# Side-chain replacements in a nanobody designed against RluA

The starting design was a 121-residue nanobody (VHH) modelled against the dual-specificity RNA pseudouridine synthase RluA from Betaproteobacteria. It sat on a surface formed mostly by strands and loops, using all three complementarity-determining regions (CDRs) and part of its framework. All structures and outcomes below were computed, and none was confirmed by experiment.

Target sequence: MHSTSTTAVPAAIASDLRHGAAEILYCDAALLVVNKPAGLLAVPGRGEDKQDCLSRRVQAEFSDALVVHRLDMHTSGVLVLARGKDMQRRLSKQFAERQVDKRYVALVAGRLPAASGEIDLPLSADWPRRPRQKVDPLAGKPSLTRYQVLSHDPSSKRSRLLLVPLTGRTHQLRVHLLAIGHPIIGDALYGSGELTAANTRLMLHAEVLAFAHPESDQPLRFLCPAPF

Starting binder sequence: ELQLVESGGGLVQAGGSLTVSCAASGFTTGFRFMGWSRQAPGKERELVAGINPGGIITYADTVKGRFTISRDNAKNTLYLQMNSLKPEDTAMYYCARRTWDPSTDISEVYWGQGTQVTVSG

This is the structural model for those sequences.
Amino acid sequence: MHSTSTTAVPAAIASDLRHGAAEILYCDAALLVVNKPAGLLAVPGRGEDKQDCLSRRVQAEFSDALVVHRLDMHTSGVLVLARGKDMQRRLSKQFAERQVDKRYVALVAGRLPAASGEIDLPLSADWPRRPRQKVDPLAGKPSLTRYQVLSHDPSSKRSRLLLVPLTGRTHQLRVHLLAIGHPIIGDALYGSGELTAANTRLMLHAEVLAFAHPESDQPLRFLCPAPF
Amino acid sequence: ELQLVESGGGLVQAGGSLTVSCAASGFTTGFRFMGWSRQAPGKERELVAGINPGGIITYADTVKGRFTISRDNAKNTLYLQMNSLKPEDTAMYYCARRTWDPSTDISEVYWGQGTQVTVSG
């Protein structure tokens, strides 16, 4: 039996990040865990029009909050921020050493031929078509995604997948699923017109994040169910 | 000890077919990619086709529909069947093998010596 544990967010912290605020799921002296909405940058982008982001919104209330990882703008879900540079260093080390358990849920086009599998395809930036990424077998960075089919809906011709990225490359899940012929529904960058109909968000959500507390080494696990 | 040996190149007339092969030996780390690149005189090397252990195949746009990559697991041999050959396909064809050990994060690319394909006419 697999059990999950979520520490309750203090009411004062949860109550007032208005107007596109990230939902705070956990807060202590070392870290914050938040639920990033789809359509919000995780960190500031280039240009004055790209300064509104999750990290800036959290920093408005927690000035010591620092980034240790990111999600794509249109990906929703669980994200951790460090409080202070020592905790940032410790948490960043866990990500770099692949000691963080990350699980995503996605809706993809079509039916997969196997109930589970691995996608082992190196990735690199597609500089002529920024910000796209591409499969680059010889010069790309090694990239590995495991998947499990959770369900298939024959009426919509969509499958729901559990995704476990074993590496953390830019757009990895989106490009890997495209490369096996099952693009994520609502992907404006990699999808076709029929899969990117108006008003469809990217159907990708970071559902589970598990790691060791950077100060106490206690195992922490956060579950935020997909809104789709 | 680590070897990629290509064979099967030669001279063929435009519109013809040719199969090249690449035998791998001496590798103790499993492959993460095997494929073919080509280099024409005065041009840069370009990836033509490749396959990973899970059977995911990629092709350059210039060869889609004419070339077929396949692998014989028992013989540890990679094949490229080239049909409807054009003079523009004239090049030295190189076999490539990429390794990656996720536990150490070490990744290397190995190249064969190449086999010449010349398409006349």

Residues are numbered sequentially along each chain, not by an antibody scheme. Both chains have an arginine at position 98.

Binder F33, L47, A96 and W111 gathered around the target's P137–L138 loop, while binder R98 hydrogen-bonded to that loop's backbone. Binder R32 and N52 engaged target D120, and binder I56 lay against target L121 and I180. In CDR3, W100 covered target P142, L144 and T167, while P102 and D105 made polar contacts with target R98.

Each design was built on, and compared with, the best one so far, called the template.

## 1. F31I

Binder F31 in CDR1, which had no stable contact with the target, was replaced by isoleucine. Against the starting design, F31I won on predicted binding by a large margin. I31 made no lasting contact either, although binder R98 now packed against target L138. The smaller, β-branched side chain may have altered how CDR1 settled beside its neighbours, but the contacts did not explain so large a gain. This design became the template.

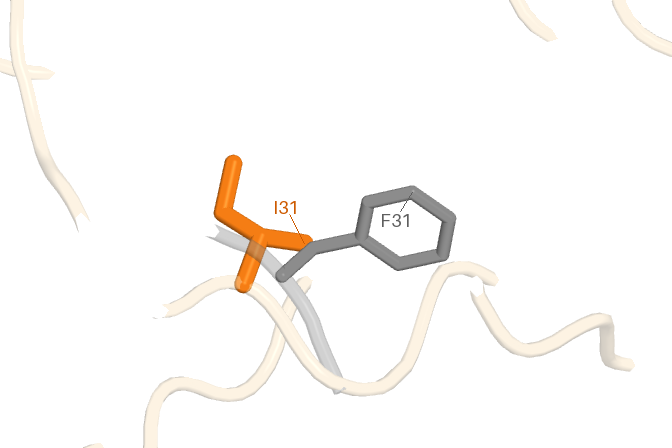
Close-up of F31I, with the old side chain gray and the new one orange; target residues, otherwise blue, are too distant to be drawn. In every panel, a dashed line is a polar contact in that particular model; the discussion ignores those that don't recur across predictions.

## 2. T29S

Serine replaced binder T29, another CDR1 residue without a steady partner on the target. Engineered into the template, T29S roughly preserved modelled binding. S29 likewise made no stable contact, suggesting that the lost methyl group had contributed little. The template was unchanged.

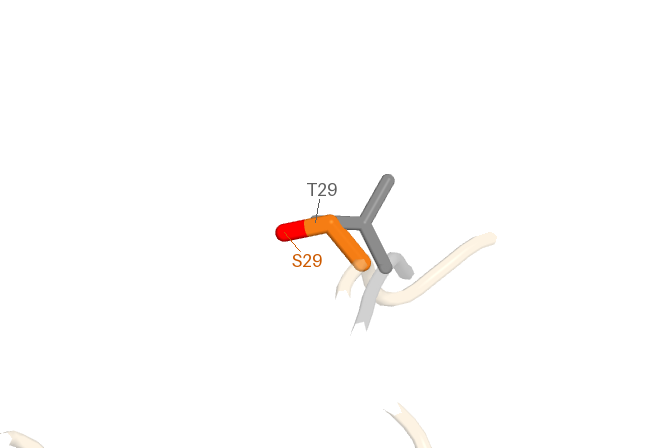
Close-up of T29S, with no target residue near enough to be drawn.

## 3. T28I/T29S/T58I

Binder T28 and T29 in CDR1 and T58 in CDR2, none in steady contact with the target, were replaced together. The predicted interaction gained strength over the template. I28 and S29 formed no stable contacts, whereas I58 grazed target L121 and V135. Exchanging a hydroxyl for hydrocarbon beside these nonpolar residues was a plausible benefit, but the combined design could not assign the gain to any one replacement. All three were carried forward with F31I.

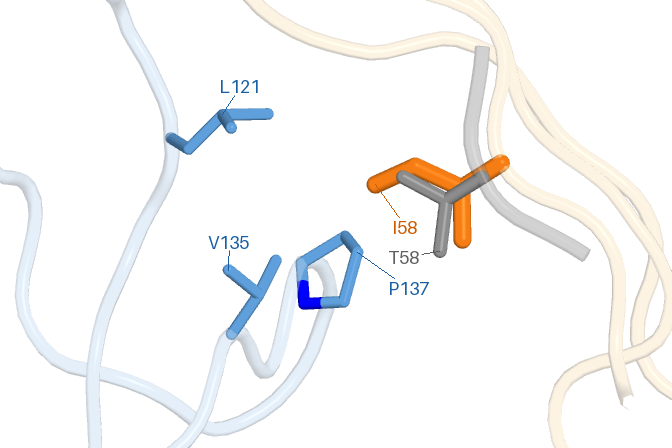
Close-up of T58I with target L121, V135 and P137.

## 4. P102E

Binder P102 in CDR3, whose backbone hydrogen-bonded to target R98, became glutamate. With P102E, binding was expected to stay about level with the template. The hydrogen bond gave way to glancing contacts with target R98 and L144, and binder W100 now leaned on target R98. No salt bridge appeared despite the opposite charges, and the small gains and losses may have cancelled. The replacement was not kept.

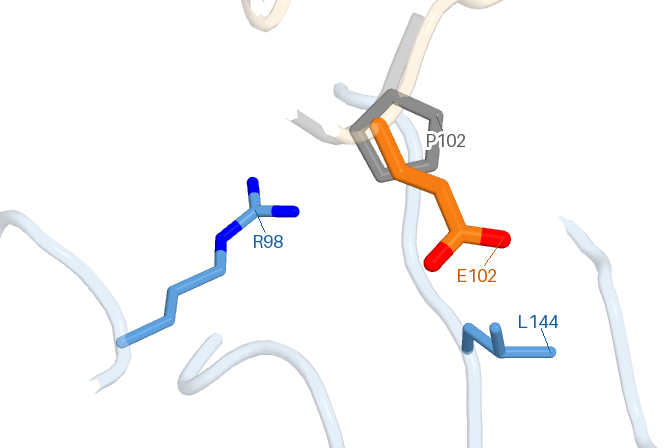
Close-up of P102E with target R98 and L144.

## 5. R32D

Aspartate replaced binder R32, the CDR1 residue salt-bridged to target D120. The R32D design was predicted to lose a great deal of affinity. D32 had no steady target contact, and the surroundings rearranged. Binder I31 met target D120, binder N52 moved its hydrogen bond from the backbone of D120 to the side chain and packed against target L121, and binder I56 lost target I119. These adjustments apparently could not compensate for removing the salt bridge and placing a negative charge near the target's aspartate. R32 was retained.

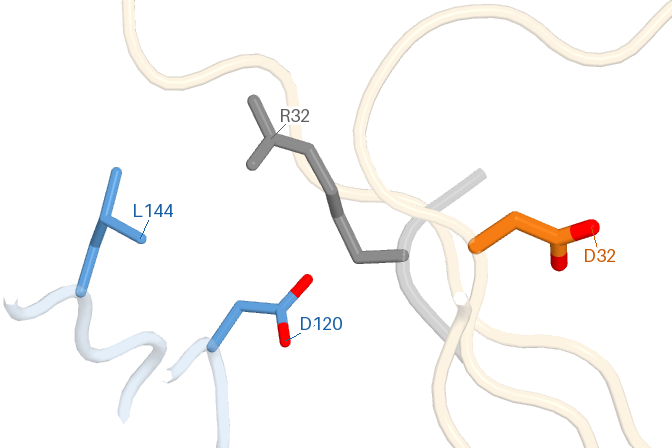
Close-up of R32D with target D120 and L144.

## 6. R98L

Binder R98 in CDR3 was changed to leucine. The arginine had hydrogen-bonded to the backbone of target P137, L138 and G140 and rested against target L138 and P142. In short, predicted binding was far worse. The binder could no longer be placed reliably, so no new contacts could be assigned. Leucine is shorter and has no side-chain donor for backbone carbonyls, which probably left the target loop unanchored. The template stood.

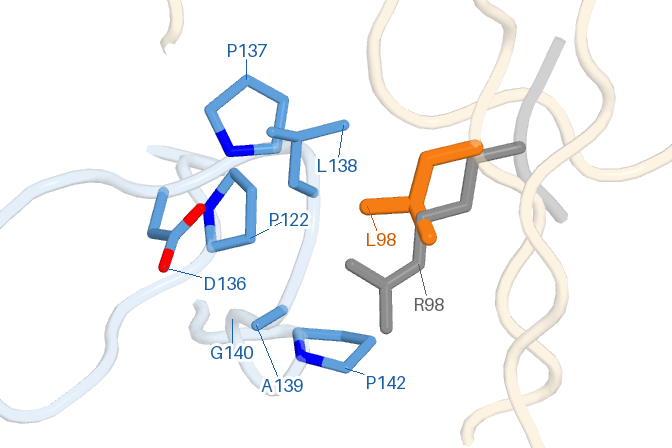
Close-up of R98L with target P122, D136 through G140, and P142.

## 7. R98W/P102Y/D105Y

This design introduced three aromatic residues into CDR3. In the template, binder R98 held the backbone of the target loop, the backbone of binder P102 bonded to target R98, and binder D105 only brushed target R169. Against the template, R98W/P102Y/D105Y lost heavily on computed binding. No dependable arrangement of the complex emerged. Loss of the binder arginine's hydrogen bonds may have been enough, although crowding by the rings could not be separated from it. None of the replacements was adopted.

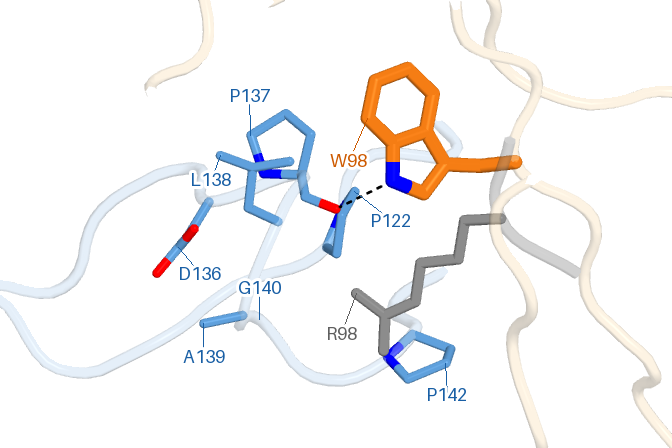
Close-up of R98W with target P122, D136 through G140, and P142.

## 8. I56L

Binder I56 in CDR2, seated against target I119, L121 and I180, was replaced by its isomer leucine. Introduced into the template, I56L loosened predicted binding. L56 kept target L121 and I180 but lost I119, while binder I58 gained contact with target P137. Because size and hydrophobicity hardly changed, the patch probably preferred the β-branched shape of isoleucine. I56 remained.

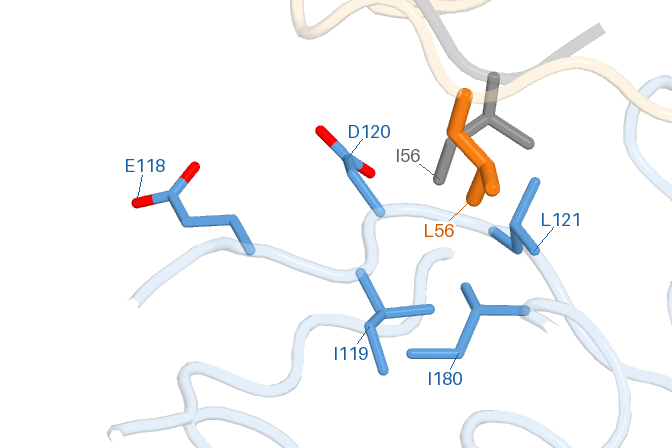
Close-up of I56L with target E118 through L121, and I180.

## 9. N52G

Glycine replaced binder N52, which had hydrogen-bonded from CDR2 to the backbone of target D120. The modelled interaction lost strength against the template. G52 made no persistent contact, although neighbouring binder P53 now lay against target D120. That packing was apparently a poor substitute for a directional hydrogen bond, and glycine may also have made the loop more flexible. The design was set aside.

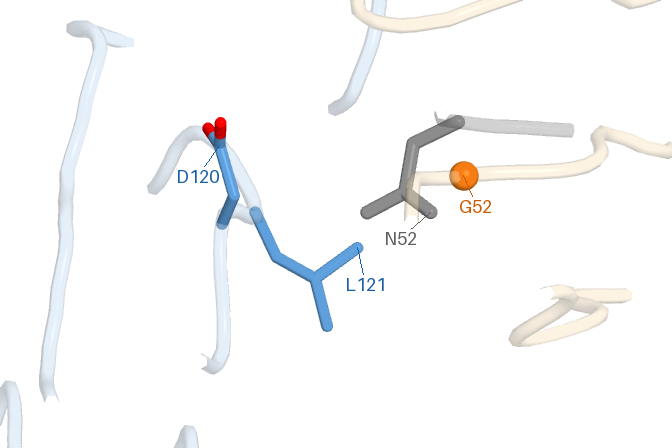
Close-up of N52G with target D120 and L121.

## 10. A96L/R98N/W100M

Three CDR3 residues changed together. Binder A96 had touched target L138, binder R98 had bonded to the backbone of the same loop, and binder W100 had covered target P142, L144 and T167. With these replacements, binding was expected to decrease sharply relative to the template. The binder's position became too uncertain for contacts to be read. Added bulk at 96, shorter reach at 98 and loss of the broad ring at 100 were all possible causes. The template was kept.

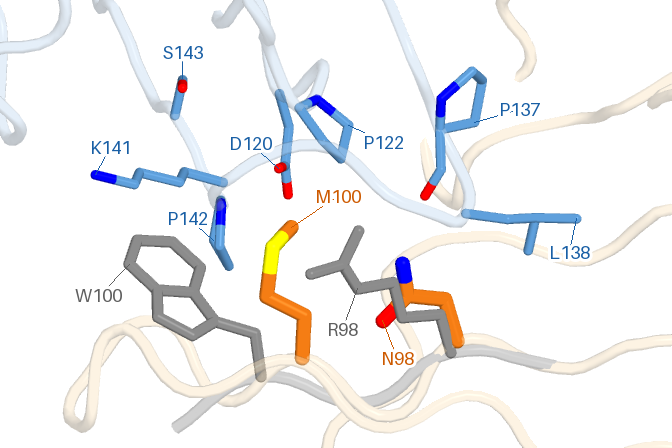
Close-up of R98N and W100M overlaid on the template's pose, with target D120, P122, P137, L138 and K141 through S143.

## 11. R98A

Binder R98 was trimmed to alanine, removing most of the side chain that had reached target P137, L138, G140 and P142. The R98A design was predicted to lose much of its affinity. It yielded no trustworthy bound structure. Since alanine is unlikely to clash, the loss pointed to the missing arginine interactions more than to any obstruction by the new residue. The replacement was discarded.

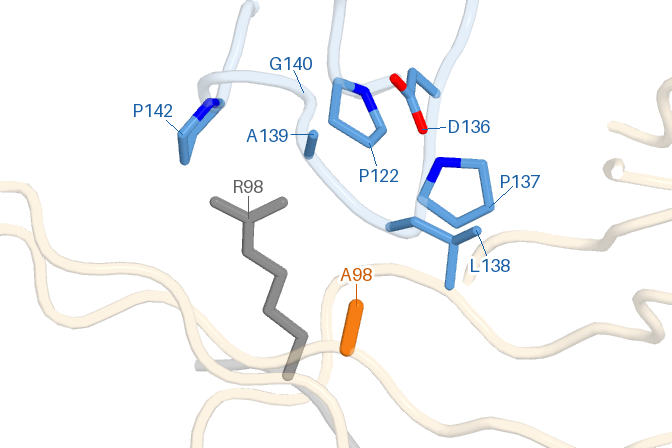
Close-up of R98A with target P122, D136 through G140, and P142.

## 12. F33L

Leucine replaced binder F33, the CDR1 ring that lay against target P137 and L138. Put briefly, modelled binding was much worse. L33 still met target P137 but no longer reached L138. Hydrophobicity alone thus seemed insufficient, and the larger, flat ring was probably needed to span both residues. F33 stayed in the template.

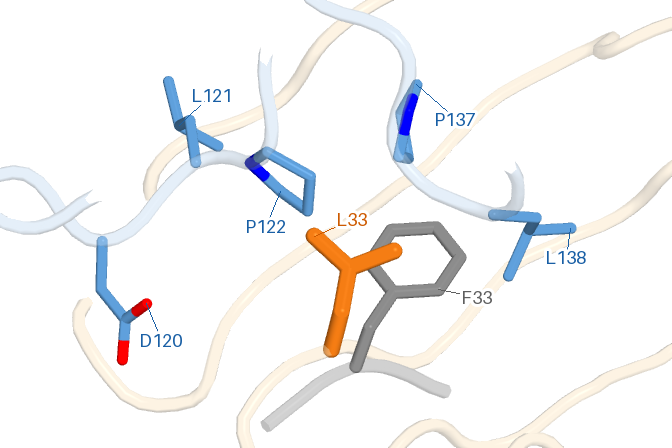
Close-up of F33L with target D120, L121, P122, P137 and L138.

## 13. R98N

Asparagine was introduced alone at binder R98, the hydrogen-bond donor to the backbone of target P137, L138 and G140. Against the template, R98N lost on predicted binding by a wide margin. The complex had no well-defined geometry. Asparagine can donate hydrogen bonds, but presumably lacked the reach and charge needed here. This replacement was therefore sufficient for a large loss, leaving the effects of A96L and W100M in design 10 unknown. The arginine was retained.

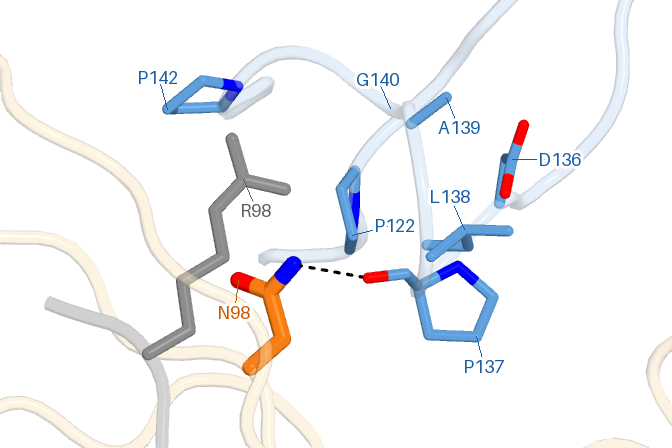
Close-up of R98N with target P122, D136 through G140, and P142.

## 14. P53T

Binder P53 in CDR2, which had no steady target contact in the template, became threonine. Engineered into the template, P53T tightened predicted binding. T53 made no stable contact either, so direct interactions did not explain the gain. Releasing proline's backbone constraint may have helped CDR2 position its other side chains. This design became the template.

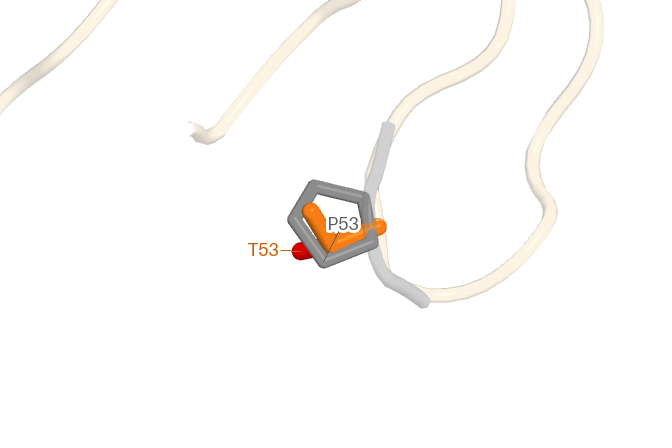
Close-up of P53T, with no target residue near enough to be drawn.

## 15. N52K

Lysine replaced binder N52, the partner of the target D120 backbone. The computed interaction lost much of its strength against the template. No reliable placement of the binder was found, despite the new positive charge near an acidic target residue. Together with N52G, this suggested that the position needed a compact polar side chain of suitable geometry, with lysine probably too long to fit. N52 was kept.

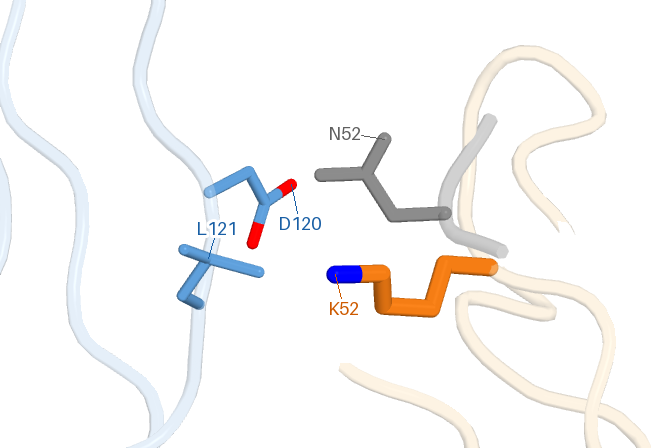
Close-up of N52K with target D120 and L121.

## 16. I58V

Binder I58, which in the current template packed against target L121 and V135, was shortened to valine. With I58V, binding was expected to remain roughly level. V58 made only light contact with target L121, V135 and P137. The position apparently tolerated looser packing from another nonpolar, β-branched residue. The template kept isoleucine.

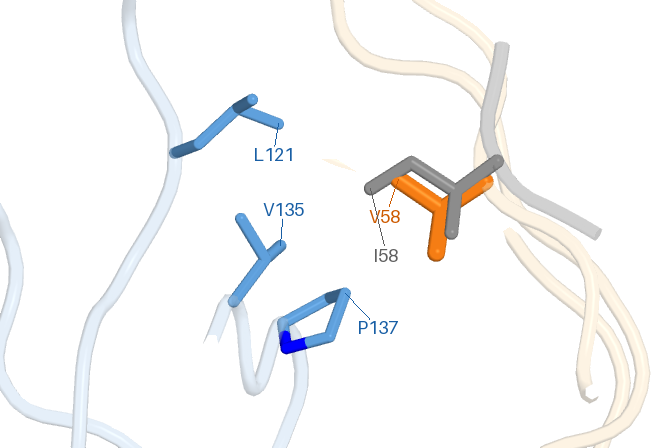
Close-up of I58V with target L121, V135 and P137.

## 17. R32P

Proline replaced binder R32, which was still salt-bridged to target D120. The R32P design was predicted to suffer a large loss of affinity. P32 had no lasting contact with the target. Since both neutral proline and acidic aspartate were very costly, the missing salt bridge was the simplest shared explanation, although proline may also have distorted CDR1. The replacement was not adopted.

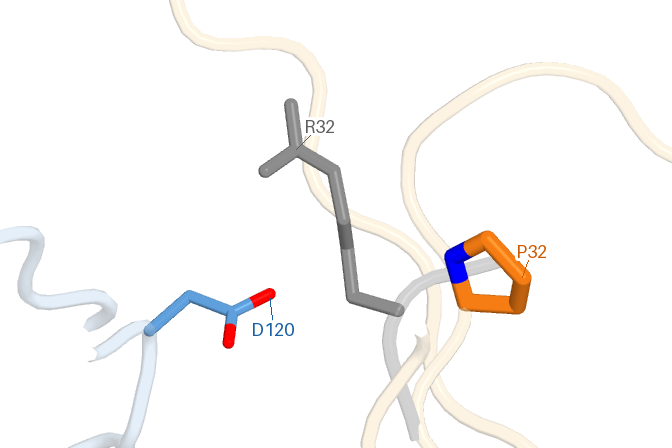
Close-up of R32P with target D120.

## The final design and what the predictions favored

The best design overall was design 14, which carried T28I/T29S/F31I/P53T/T58I. Its predicted binding was far better than that of the starting design, and its interface was modelled with confidence.

Final binder sequence: ELQLVESGGGLVQAGGSLTVSCAASGFISGIRFMGWSRQAPGKERELVAGINTGGIIIYADTVKGRFTISRDNAKNTLYLQMNSLKPEDTAMYYCARRTWDPSTDISEVYWGQGTQVTVSG

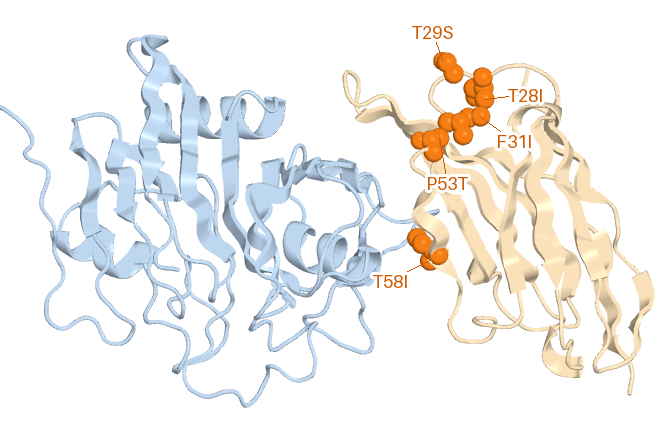
The whole final complex, with the target pale blue, the binder pale orange and side chains that differ from the start shown as orange spheres.

The gains came from positions that initially had no steady target contact, and of these only 58 lay in the final interface. The predictions thus favored keeping the central contacts while varying their neighbours, notably with isoleucine at binder position 31 and threonine at 53.

At the target's P137–G140 loop, they favored arginine at binder position 98, long enough to bond to the backbone while lying against target P122, L138 and P142. They also favored phenylalanine at binder position 33, spanning target P137 and L138. Binder L47, A96, V109 and W111 completed the nonpolar surround of target L138, and binder W100 covered the adjacent surface, although none of these was tested alone.

At target D120, the preferred arrangement was binder R32 for the carboxylate and binder N52 for the backbone. The nonpolar patch around target L121 suited isoleucine at binder position 56 and either isoleucine or valine at 58. Binder positions 29 and 102 tolerated the replacements tried singly.

The changes to avoid, according to the predictions, were removing the binder arginine at 32 or 98, exchanging the ring at 33 for leucine, deleting or lengthening the side chain at 52, and shifting the branch point at 56.